# Side-chain swaps in a minibinder against a ChlI/MoxR AAA lid domain

The target was a ChlI/MoxR AAA lid domain-containing protein from the TACK group.

Target sequence: MKKYIVEIVNKIRSMKEIRIGPGPRASIWLYKGSRALAFIEGRGYVIPDDVKKIALLAIPHRFKLKPEVDIEPIEIVRKALEEVEVPKL

Starting binder sequence: GLLRRLKRLFRKAKKLLKLANKYAKEKNRAKLEETKEDLYDAIDEFFDIMMEIAEEAARSRRSRRDEQIARLFRRVLRLLDRILEKIDRALKQ

Here is the predicted structure of the unmutated complex.
């Protein structure tokens, strides 16, 4: 699951729309947030859906788009989630 | 404690949903942007709570999940997600 988290963050950081990508701690936030969600759901392990939910909530306000880009930050996160391969359980 | 903070956050999120619905109907982009900023503040507070939960989960496999906290956490999570989706859709129009 850690590889999936890193790939999502790296994908967003590499997008041409990005002026300032997610900071170095974004992977830590996704990891800890998804673990919190798994714990709340009664699981001892993280699933890809946990990571997706946390990413959509936590990441859109953690980067800056170029001024000429007229799309909402959450759409950037959705695009990244679509483009990164989801690991099999 | 965590329950008190989650209760306060839940009330704040309910208010934000009402404002998002109102400003979406009014097509008031400026107020929708203002509401989005307030939503991000609420999400940051929720993230602080997530960090405390993750720290407890990391300390011990025997850590007990408080059912009141779990139920309210899920309600807050869903509510924040709904508000974010609502504002996103409204600003795209």
């Amino acid at each position: 699951m850690k590889k999936y988290i890193v790939e999502i963050v790296n994908k967003i950081r590499s997008m041409k729309e990005i002026r300032i990508g997610p900071g170095p701690r974004a992977s830590i936030w996704l990891y800890k947030g998804s673990r919190a969600l798994a714990f709340i759901e009664g699981r001892g392990y993280v699933i890809p859906d946990d990571v997706k939910k946390i990413a959509l909530l936590a990441i859109p306000h953690r980067f800056k788009l170029k001024p000429e880009v007229d799309i909402e930050p959450i759409e950037i996160v959705r695009k990244a989630l679509e483009e990164v391969e989801v690991p099999k359980l | 404690g965590l329950l008190r903070r989650l209760k306060r956050l839940f009330r704040k999120a309910k208010k934000l949903l009402k404002l998002a619905n109102k400003y979406a109907k009014e097509k008031n982009r400026a107020k929708l942007e203002e509401t989005k900023e307030d939503l991000y503040d609420a999400i940051d507070e929720f993230f602080d709570i997530m960090m405390e939960i993750a720290e407890e989960a990391a300390r011990s496999r025997r850590s007990r999940r408080d059912e009141q906290i779990a139920r309210l956490f899920r309600r807050v999570l869903r509510l924040l997600d709904r508000i974010l989706e609502k504002i996103d859709r409204a600003l795209k129009q």

All structures and outcomes here were computed predictions, and none was checked by experiment.

## Arg74→Tyr

Arg74→Tyr in the binder's third helix lowered predicted binding relative to the parent, here the starting design. The arginine had hydrogen-bonded to the backbone of target Ile40. Tyrosine instead lay against target Leu37, Ile40 and Glu41 and hydrogen-bonded to Glu41, while binder Arg65 lost its hold on target Phe39 and Ile40. The new packing apparently did not repay those losses, and the swap was dropped.

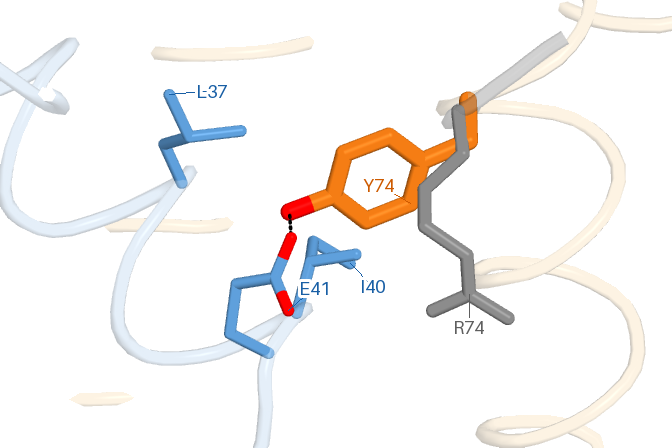
Arg74→Tyr beside target Leu37, Ile40 and Glu41, with the old side chain gray, the new one orange and target residues blue. These views use one predicted model apiece and draw its polar contacts as dashes; the text counts only contacts that most of the models share.

## Met50→Arg

The variant with Met50→Arg, in the second helix, was predicted to bind far more loosely than the parent. Methionine had nestled against target Gly33, Ala36 and Ile54; with arginine, the binder could not be placed reliably. That nonpolar patch was probably a poor home for a longer, charged side chain, and methionine stayed.

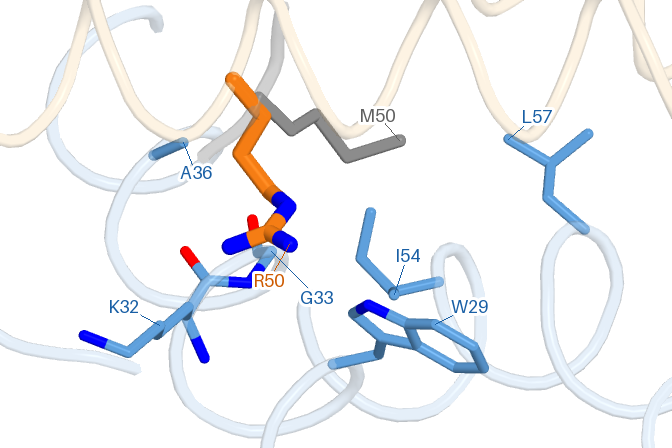
Met50→Arg with target Trp29, Lys32, Gly33, Ala36, Ile54 and Leu57.

## Glu85→Pro

Glu85→Pro in the third helix roughly matched the parent in predicted binding and was not kept. Proline gave up the salt bridge to target Arg78 and found no lasting partner. Binder Asp88 also lost its contacts with target Ile74 and Arg78, but escaped the like charge of target Glu75. These changes may have offset one another.

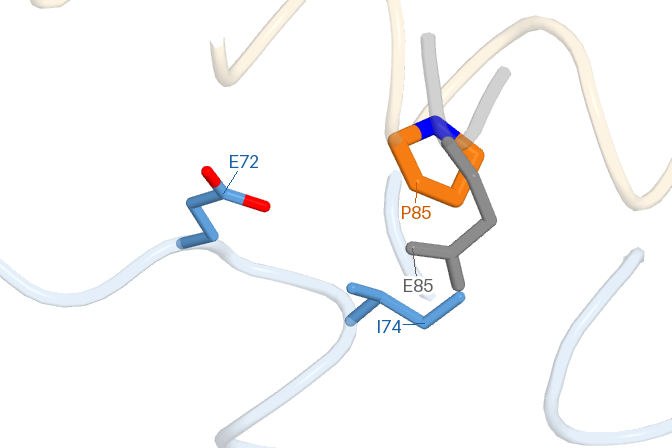
Glu85→Pro near target Glu72 and Ile74, with the old binder laid onto the new pose.

## Met51→Tyr

Predicted affinity after Met51→Tyr stood about level with the parent's. This second-helix methionine had rested on target Lys32. Tyrosine preserved that contact and added packing and a hydrogen bond to target Trp29. The additions brought no evident benefit, and the swap was set aside.

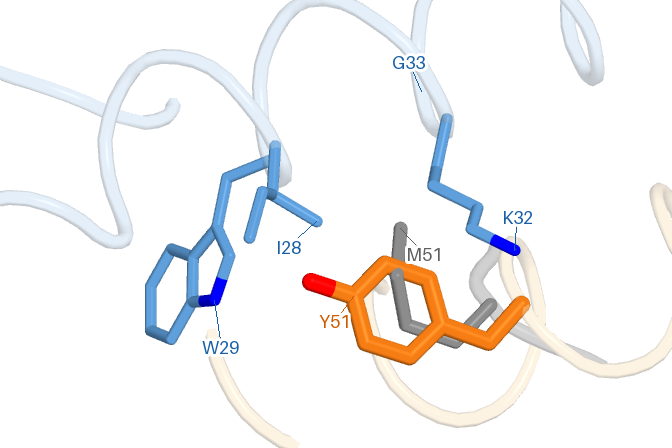
Met51→Tyr with target Ile28, Trp29, Lys32 and Gly33.

## Met51→Val

Compared with the parent, the binder carrying Met51→Val showed essentially no change in computed affinity. The shorter valine still reached target Lys32. With both a ring and a small branched side chain accepted, this position seemed undemanding about size. Methionine was retained.

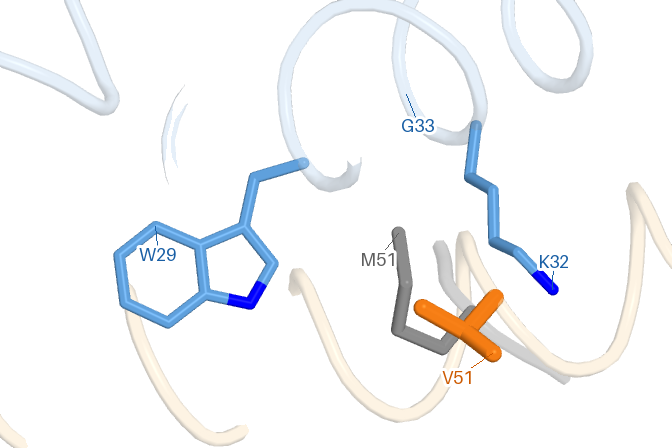
Met51→Val with target Trp29, Lys32 and Gly33.

## Phe47→Met

Phe47→Met in the binder's second helix raised predicted binding, and this variant became the parent. Phenylalanine had packed against target Trp29 and Ala58; methionine held both and also reached target Ile54. A flexible nonpolar chain may have followed this surface more closely than a rigid ring could.

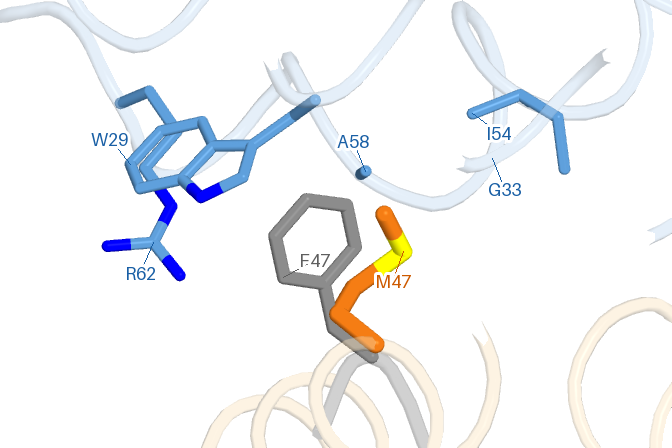
Phe47→Met among target Trp29, Gly33, Ile54, Ala58 and Arg62.

## Ile53→Leu

With Ile53→Leu, the binder was predicted to hold the target more loosely than the parent did. From the second helix, isoleucine had spanned target Ala36, Phe39 and Ile40, whereas leucine met only Ile40. Since the two are alike in size and hydrophobicity, the position of the branch probably mattered. Isoleucine stayed.

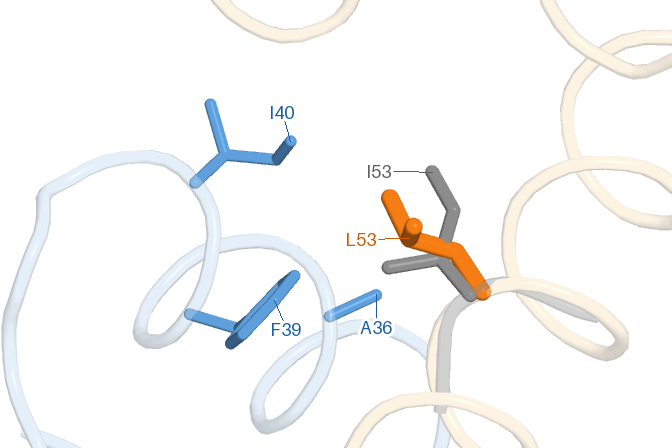
Ile53→Leu with target Ala36, Phe39 and Ile40.

## Arg65→Phe and Leu91→Thr

The pair Arg65→Phe and Leu91→Thr performed about as well as the parent in the predictions and was not adopted. In the binder's loop, phenylalanine kept arginine's packing against target Phe39 and Ile40 but lost the hydrogen bond to the Ile40 backbone. Late in the third helix, threonine only grazed target Glu72, where leucine had packed. Binder Ile53 also lost target Phe39, yet together these changes had little apparent cost.

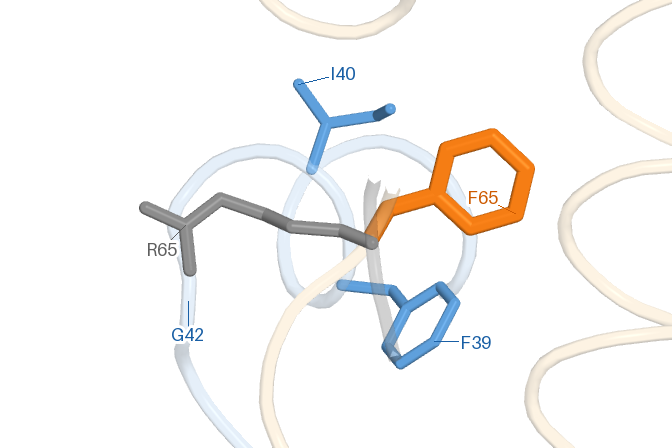
Arg65→Phe with target Phe39, Ile40 and Gly42.

## Lys92→Leu

Modelled affinity after Lys92→Leu remained near that of the parent, which was retained. Close to the binder's C-terminus, lysine had formed a salt bridge with target Glu75 while sitting near the positive target Arg78. Leucine merely brushed target Glu72 and Glu75. Removing an attraction along with a repulsion may have left the balance unchanged.

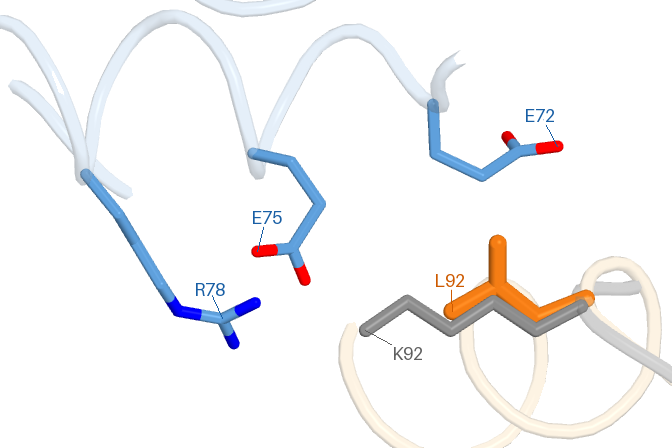
Lys92→Leu with target Glu72, Glu75 and Arg78.

## Met50→His and Ala54→Gln

Against the parent, the variant carrying Met50→His and Ala54→Gln showed a large loss of predicted affinity and was discarded. In the parent's second helix, Met50 had covered target Gly33, Ala36 and Ile54, and Ala54 had sat against target Lys32. No dependable bound arrangement emerged for the variant. Bulky polar groups probably fitted this close approach badly, although neither swap was tested alone.

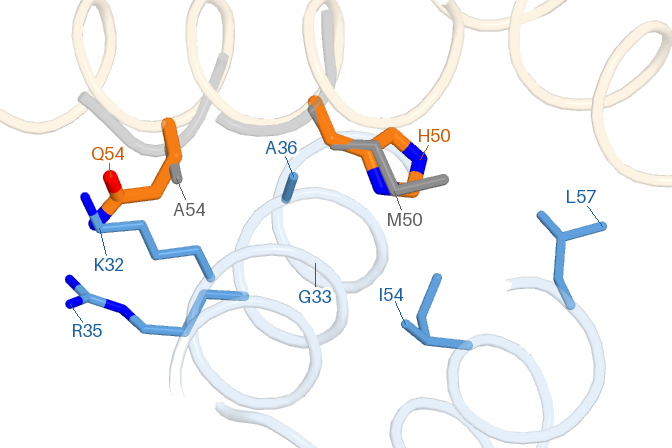
Met50→His and Ala54→Gln with target Lys32, Gly33, Arg35, Ala36, Ile54 and Leu57.

## Arg74→Lys and Leu80→Val

Arg74→Lys and Leu80→Val in the binder's third helix left predicted binding flat, and neither was kept. Lysine preserved the salt bridge that arginine made to target Glu41 in this parent, but packed against target Ile40 instead of bonding to its backbone. Binder position 80 only skimmed target Leu57 either way. Elsewhere, binder Asp81 gained a salt bridge to target Lys53 while binder Asp88 lost its bridge to target Arg78, among shifts that may have cancelled out.

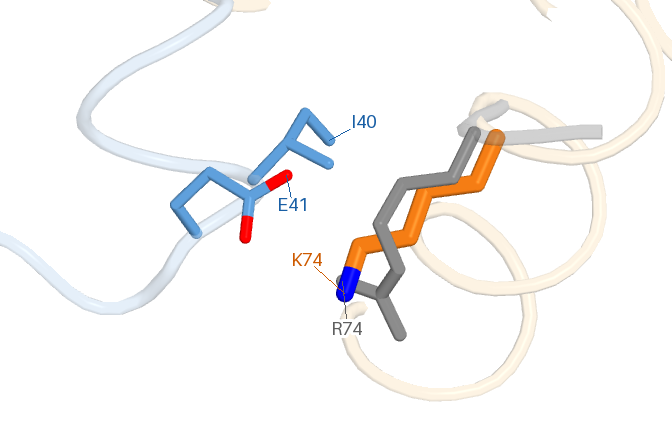
Arg74→Lys with target Ile40 and Glu41.

## Arg65→Val and Leu91→Met

Arg65→Val with Leu91→Met gave a binder predicted to be about as tight as the parent, which stayed in place. Valine still lay against target Phe39 and Ile40, without the backbone hydrogen bond, and methionine took over leucine's contact with target Glu72. Binder Ile53, Ala54 and Ala70 each lost some packing. As with phenylalanine, nonpolar contact seemed sufficient at binder position 65.

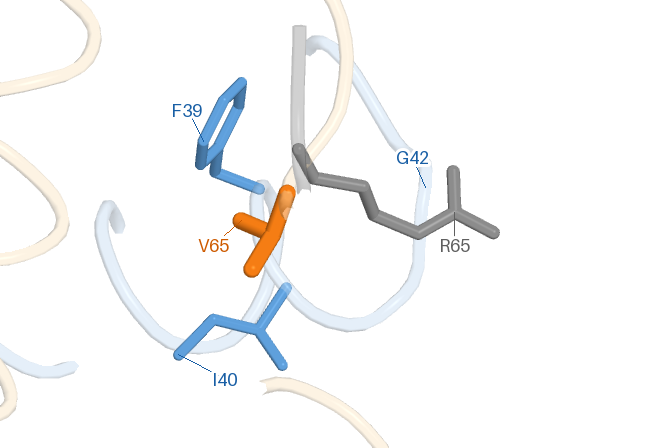
Arg65→Val with target Phe39, Ile40 and Gly42.

## Asp88→Ser

Asp88→Ser in the third helix outperformed the parent in predicted binding and was carried forward alongside Met47. Aspartate had bridged to target Arg78 and touched target Glu72 and Ile74, but its charge lay close to the acidic target Glu72 and Glu75. Serine kept only the packing against Glu72. Relief from repulsion was apparently worth more than the contacts surrendered.

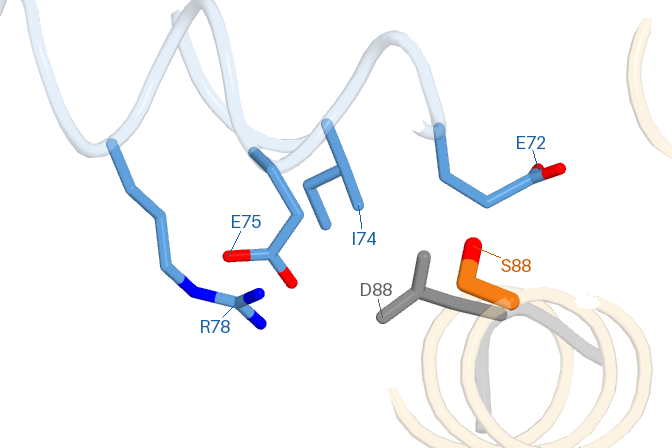
Asp88→Ser with target Glu72, Ile74, Glu75 and Arg78.

## Ile43→Lys

Predicted affinity after Ile43→Lys fell below the new parent's, and the swap was rejected. This second-helix isoleucine had rested on target Leu57. Lysine kept that contact, hydrogen-bonded to the Leu57 backbone and reached target His61, while binder Leu91 lost target Glu72. The contacts did not readily explain the decline, though partly burying a charge may have been costly.

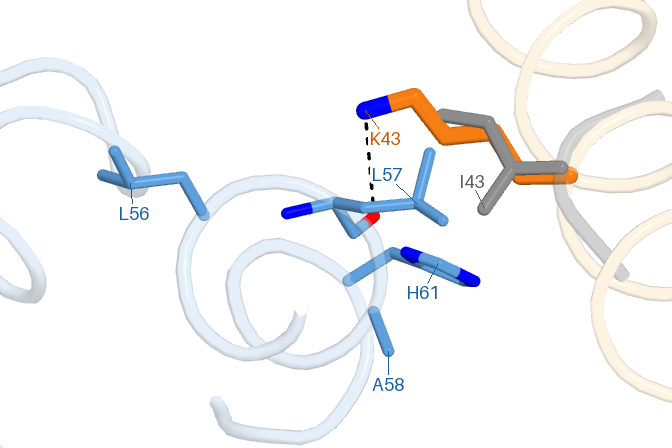
Ile43→Lys with target Leu56, Leu57, Ala58 and His61.

## Asp44→Glu and Met50→Tyr

Relative to the parent, the binder with Asp44→Glu and Met50→Tyr in its second helix showed a large drop in computed affinity and was abandoned. Glutamate maintained aspartate's bonds to target His61 and Arg62 and added contact with target Trp29. Tyrosine occupied methionine's patch on target Gly33, Ala36 and Ile54. However, binder Glu55 lost a salt bridge to target Lys32, and binder Arg65 lost target Phe39 and its bond to the Ile40 backbone. The ring may have wedged the surfaces apart, consistent with the other Met50 variants, but its effect was not isolated.

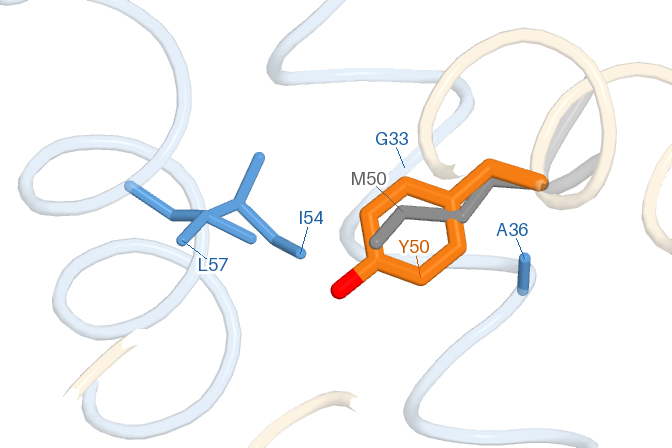
Met50→Tyr with target Gly33, Ala36, Ile54 and Leu57.

## Phe73→Met

Phe73→Met in the binder's third helix brought predicted binding down and was not kept. Both side chains touched target Ile40. Despite some new packing elsewhere, binder Ile53 lost target Ala36, and binder Ala54 and Glu55 lost target Lys32. The phenylalanine may therefore have helped to seat the neighboring helix.

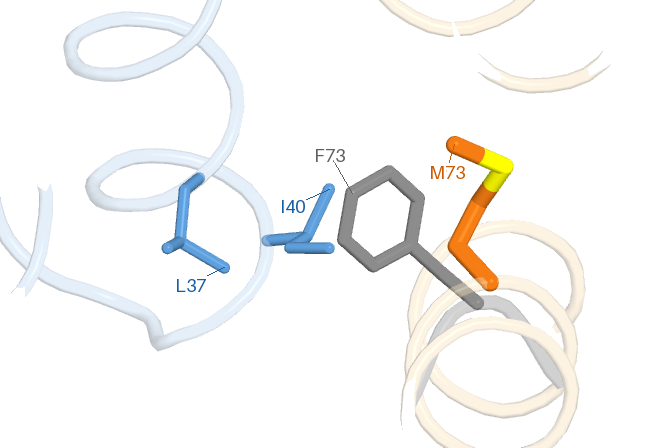
Phe73→Met with target Leu37 and Ile40.

## Phe73→Tyr

Phe73→Tyr produced a binder predicted to be far looser than the parent. Tyrosine reached target Leu37 as well as Ile40, but the same second-helix contacts with target Ala36 and Lys32 disappeared. Those losses alone did not explain why it fared so poorly; a hydroxyl in nonpolar surroundings may have added a penalty. Phenylalanine stayed.

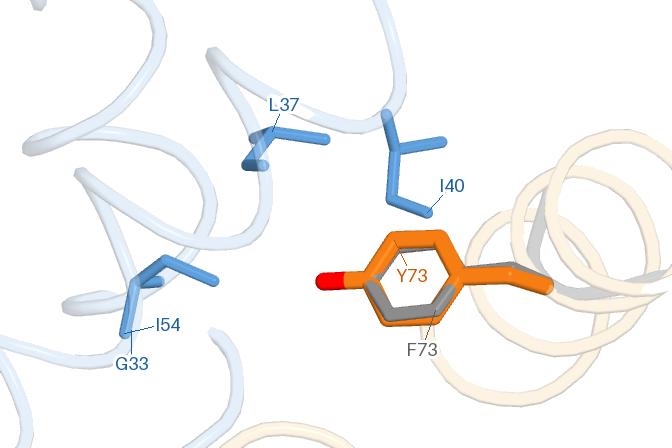
Phe73→Tyr with target Gly33, Leu37, Ile40 and Ile54.

## Lys36→Pro

Lys36→Pro underperformed the parent in predicted binding and was dropped. The lysine's salt bridge to target Glu72 vanished, proline made no stable contact in its place, and binder Leu91 also came away from Glu72. Besides removing a complementary charge, proline may have distorted the second helix.

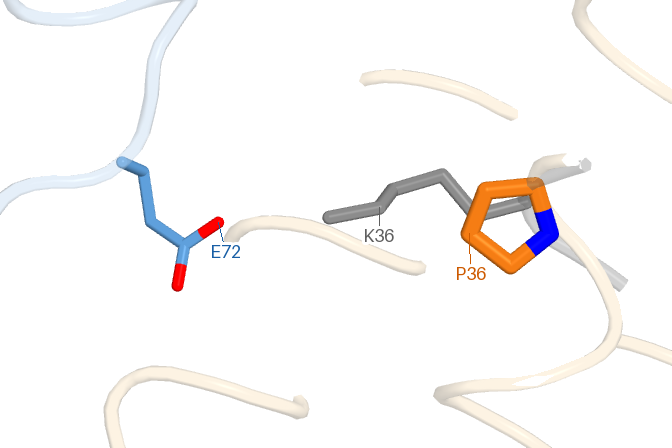
Lys36→Pro with target Glu72.

## Asp44→Asn and Glu85→Asn

Expected affinity after Asp44→Asn and Glu85→Asn stood above the parent's, and both swaps were kept. Binder Asn44 preserved the hydrogen bond to target His61 and replaced the salt bridge to target Arg62 with a hydrogen bond. Binder Asn85 made the same exchange at target Arg78. Neutral amides may have satisfied these partners at a lower cost in shedding water, though neither swap could be credited separately.

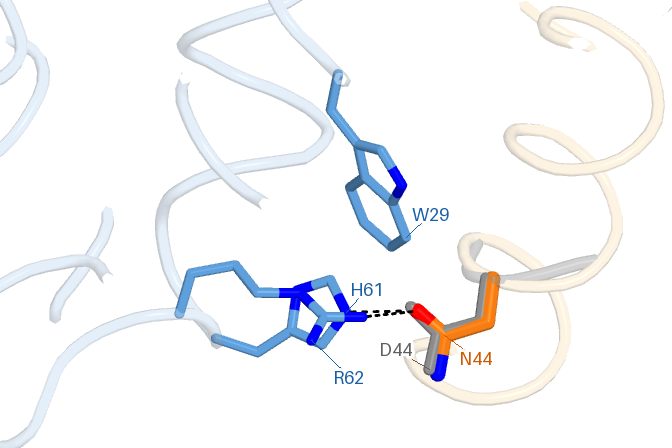
Asp44→Asn with target Trp29, His61 and Arg62.

## Asp44→Asn, Phe47→Met, Glu85→Asn and Asp88→Ser together

The best design combined these four swaps. It was predicted to bind far better than the starting binder, with a confidently modelled interface.

Final binder sequence: GLLRRLKRLFRKAKKLLKLANKYAKEKNRAKLEETKEDLYDAINEFMDIMMEIAEEAARSRRSRRDEQIARLFRRVLRLLDRILNKISRALKQ

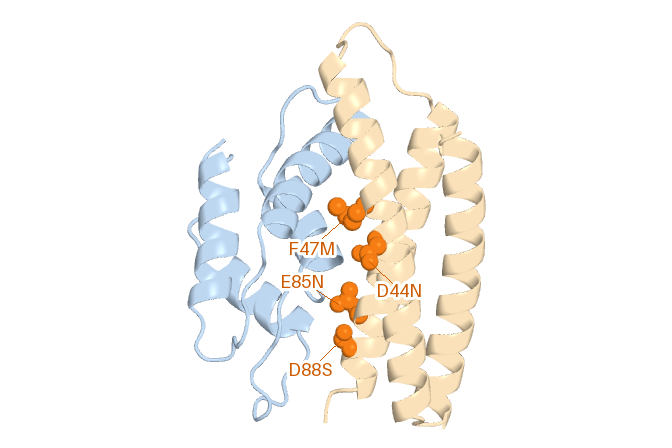
The final complex, with the target pale blue, the binder pale orange and side chains that differ from the start as orange spheres.

The predictions favored a closely fitted nonpolar core: binder Ile43 on target Leu57, Met47 on target Trp29 and Ala58, Met50 on target Gly33, Ala36 and Ile54, Ile53 on target Ala36 and Phe39, and Phe73 on target Ile40. Around it, they favored binder Lys36 and Arg74 opposite target Glu72 and Glu41, a small neutral residue at position 88 beside the target's acids, and asparagines at 44 and 85, tested only together, facing the target's arginines. Binder positions 51, 65, 80, 91 and 92 tolerated the swaps tried.

The predictions argued most strongly against tyrosine at binder position 73 and against variants with a charge or ring at 50. They also disfavored proline at 36, lysine at 43, leucine at 53, methionine at 73 and tyrosine at 74. Overall, they appeared to reward shape in the core and fewer acidic side chains at its edge more than added contacts alone.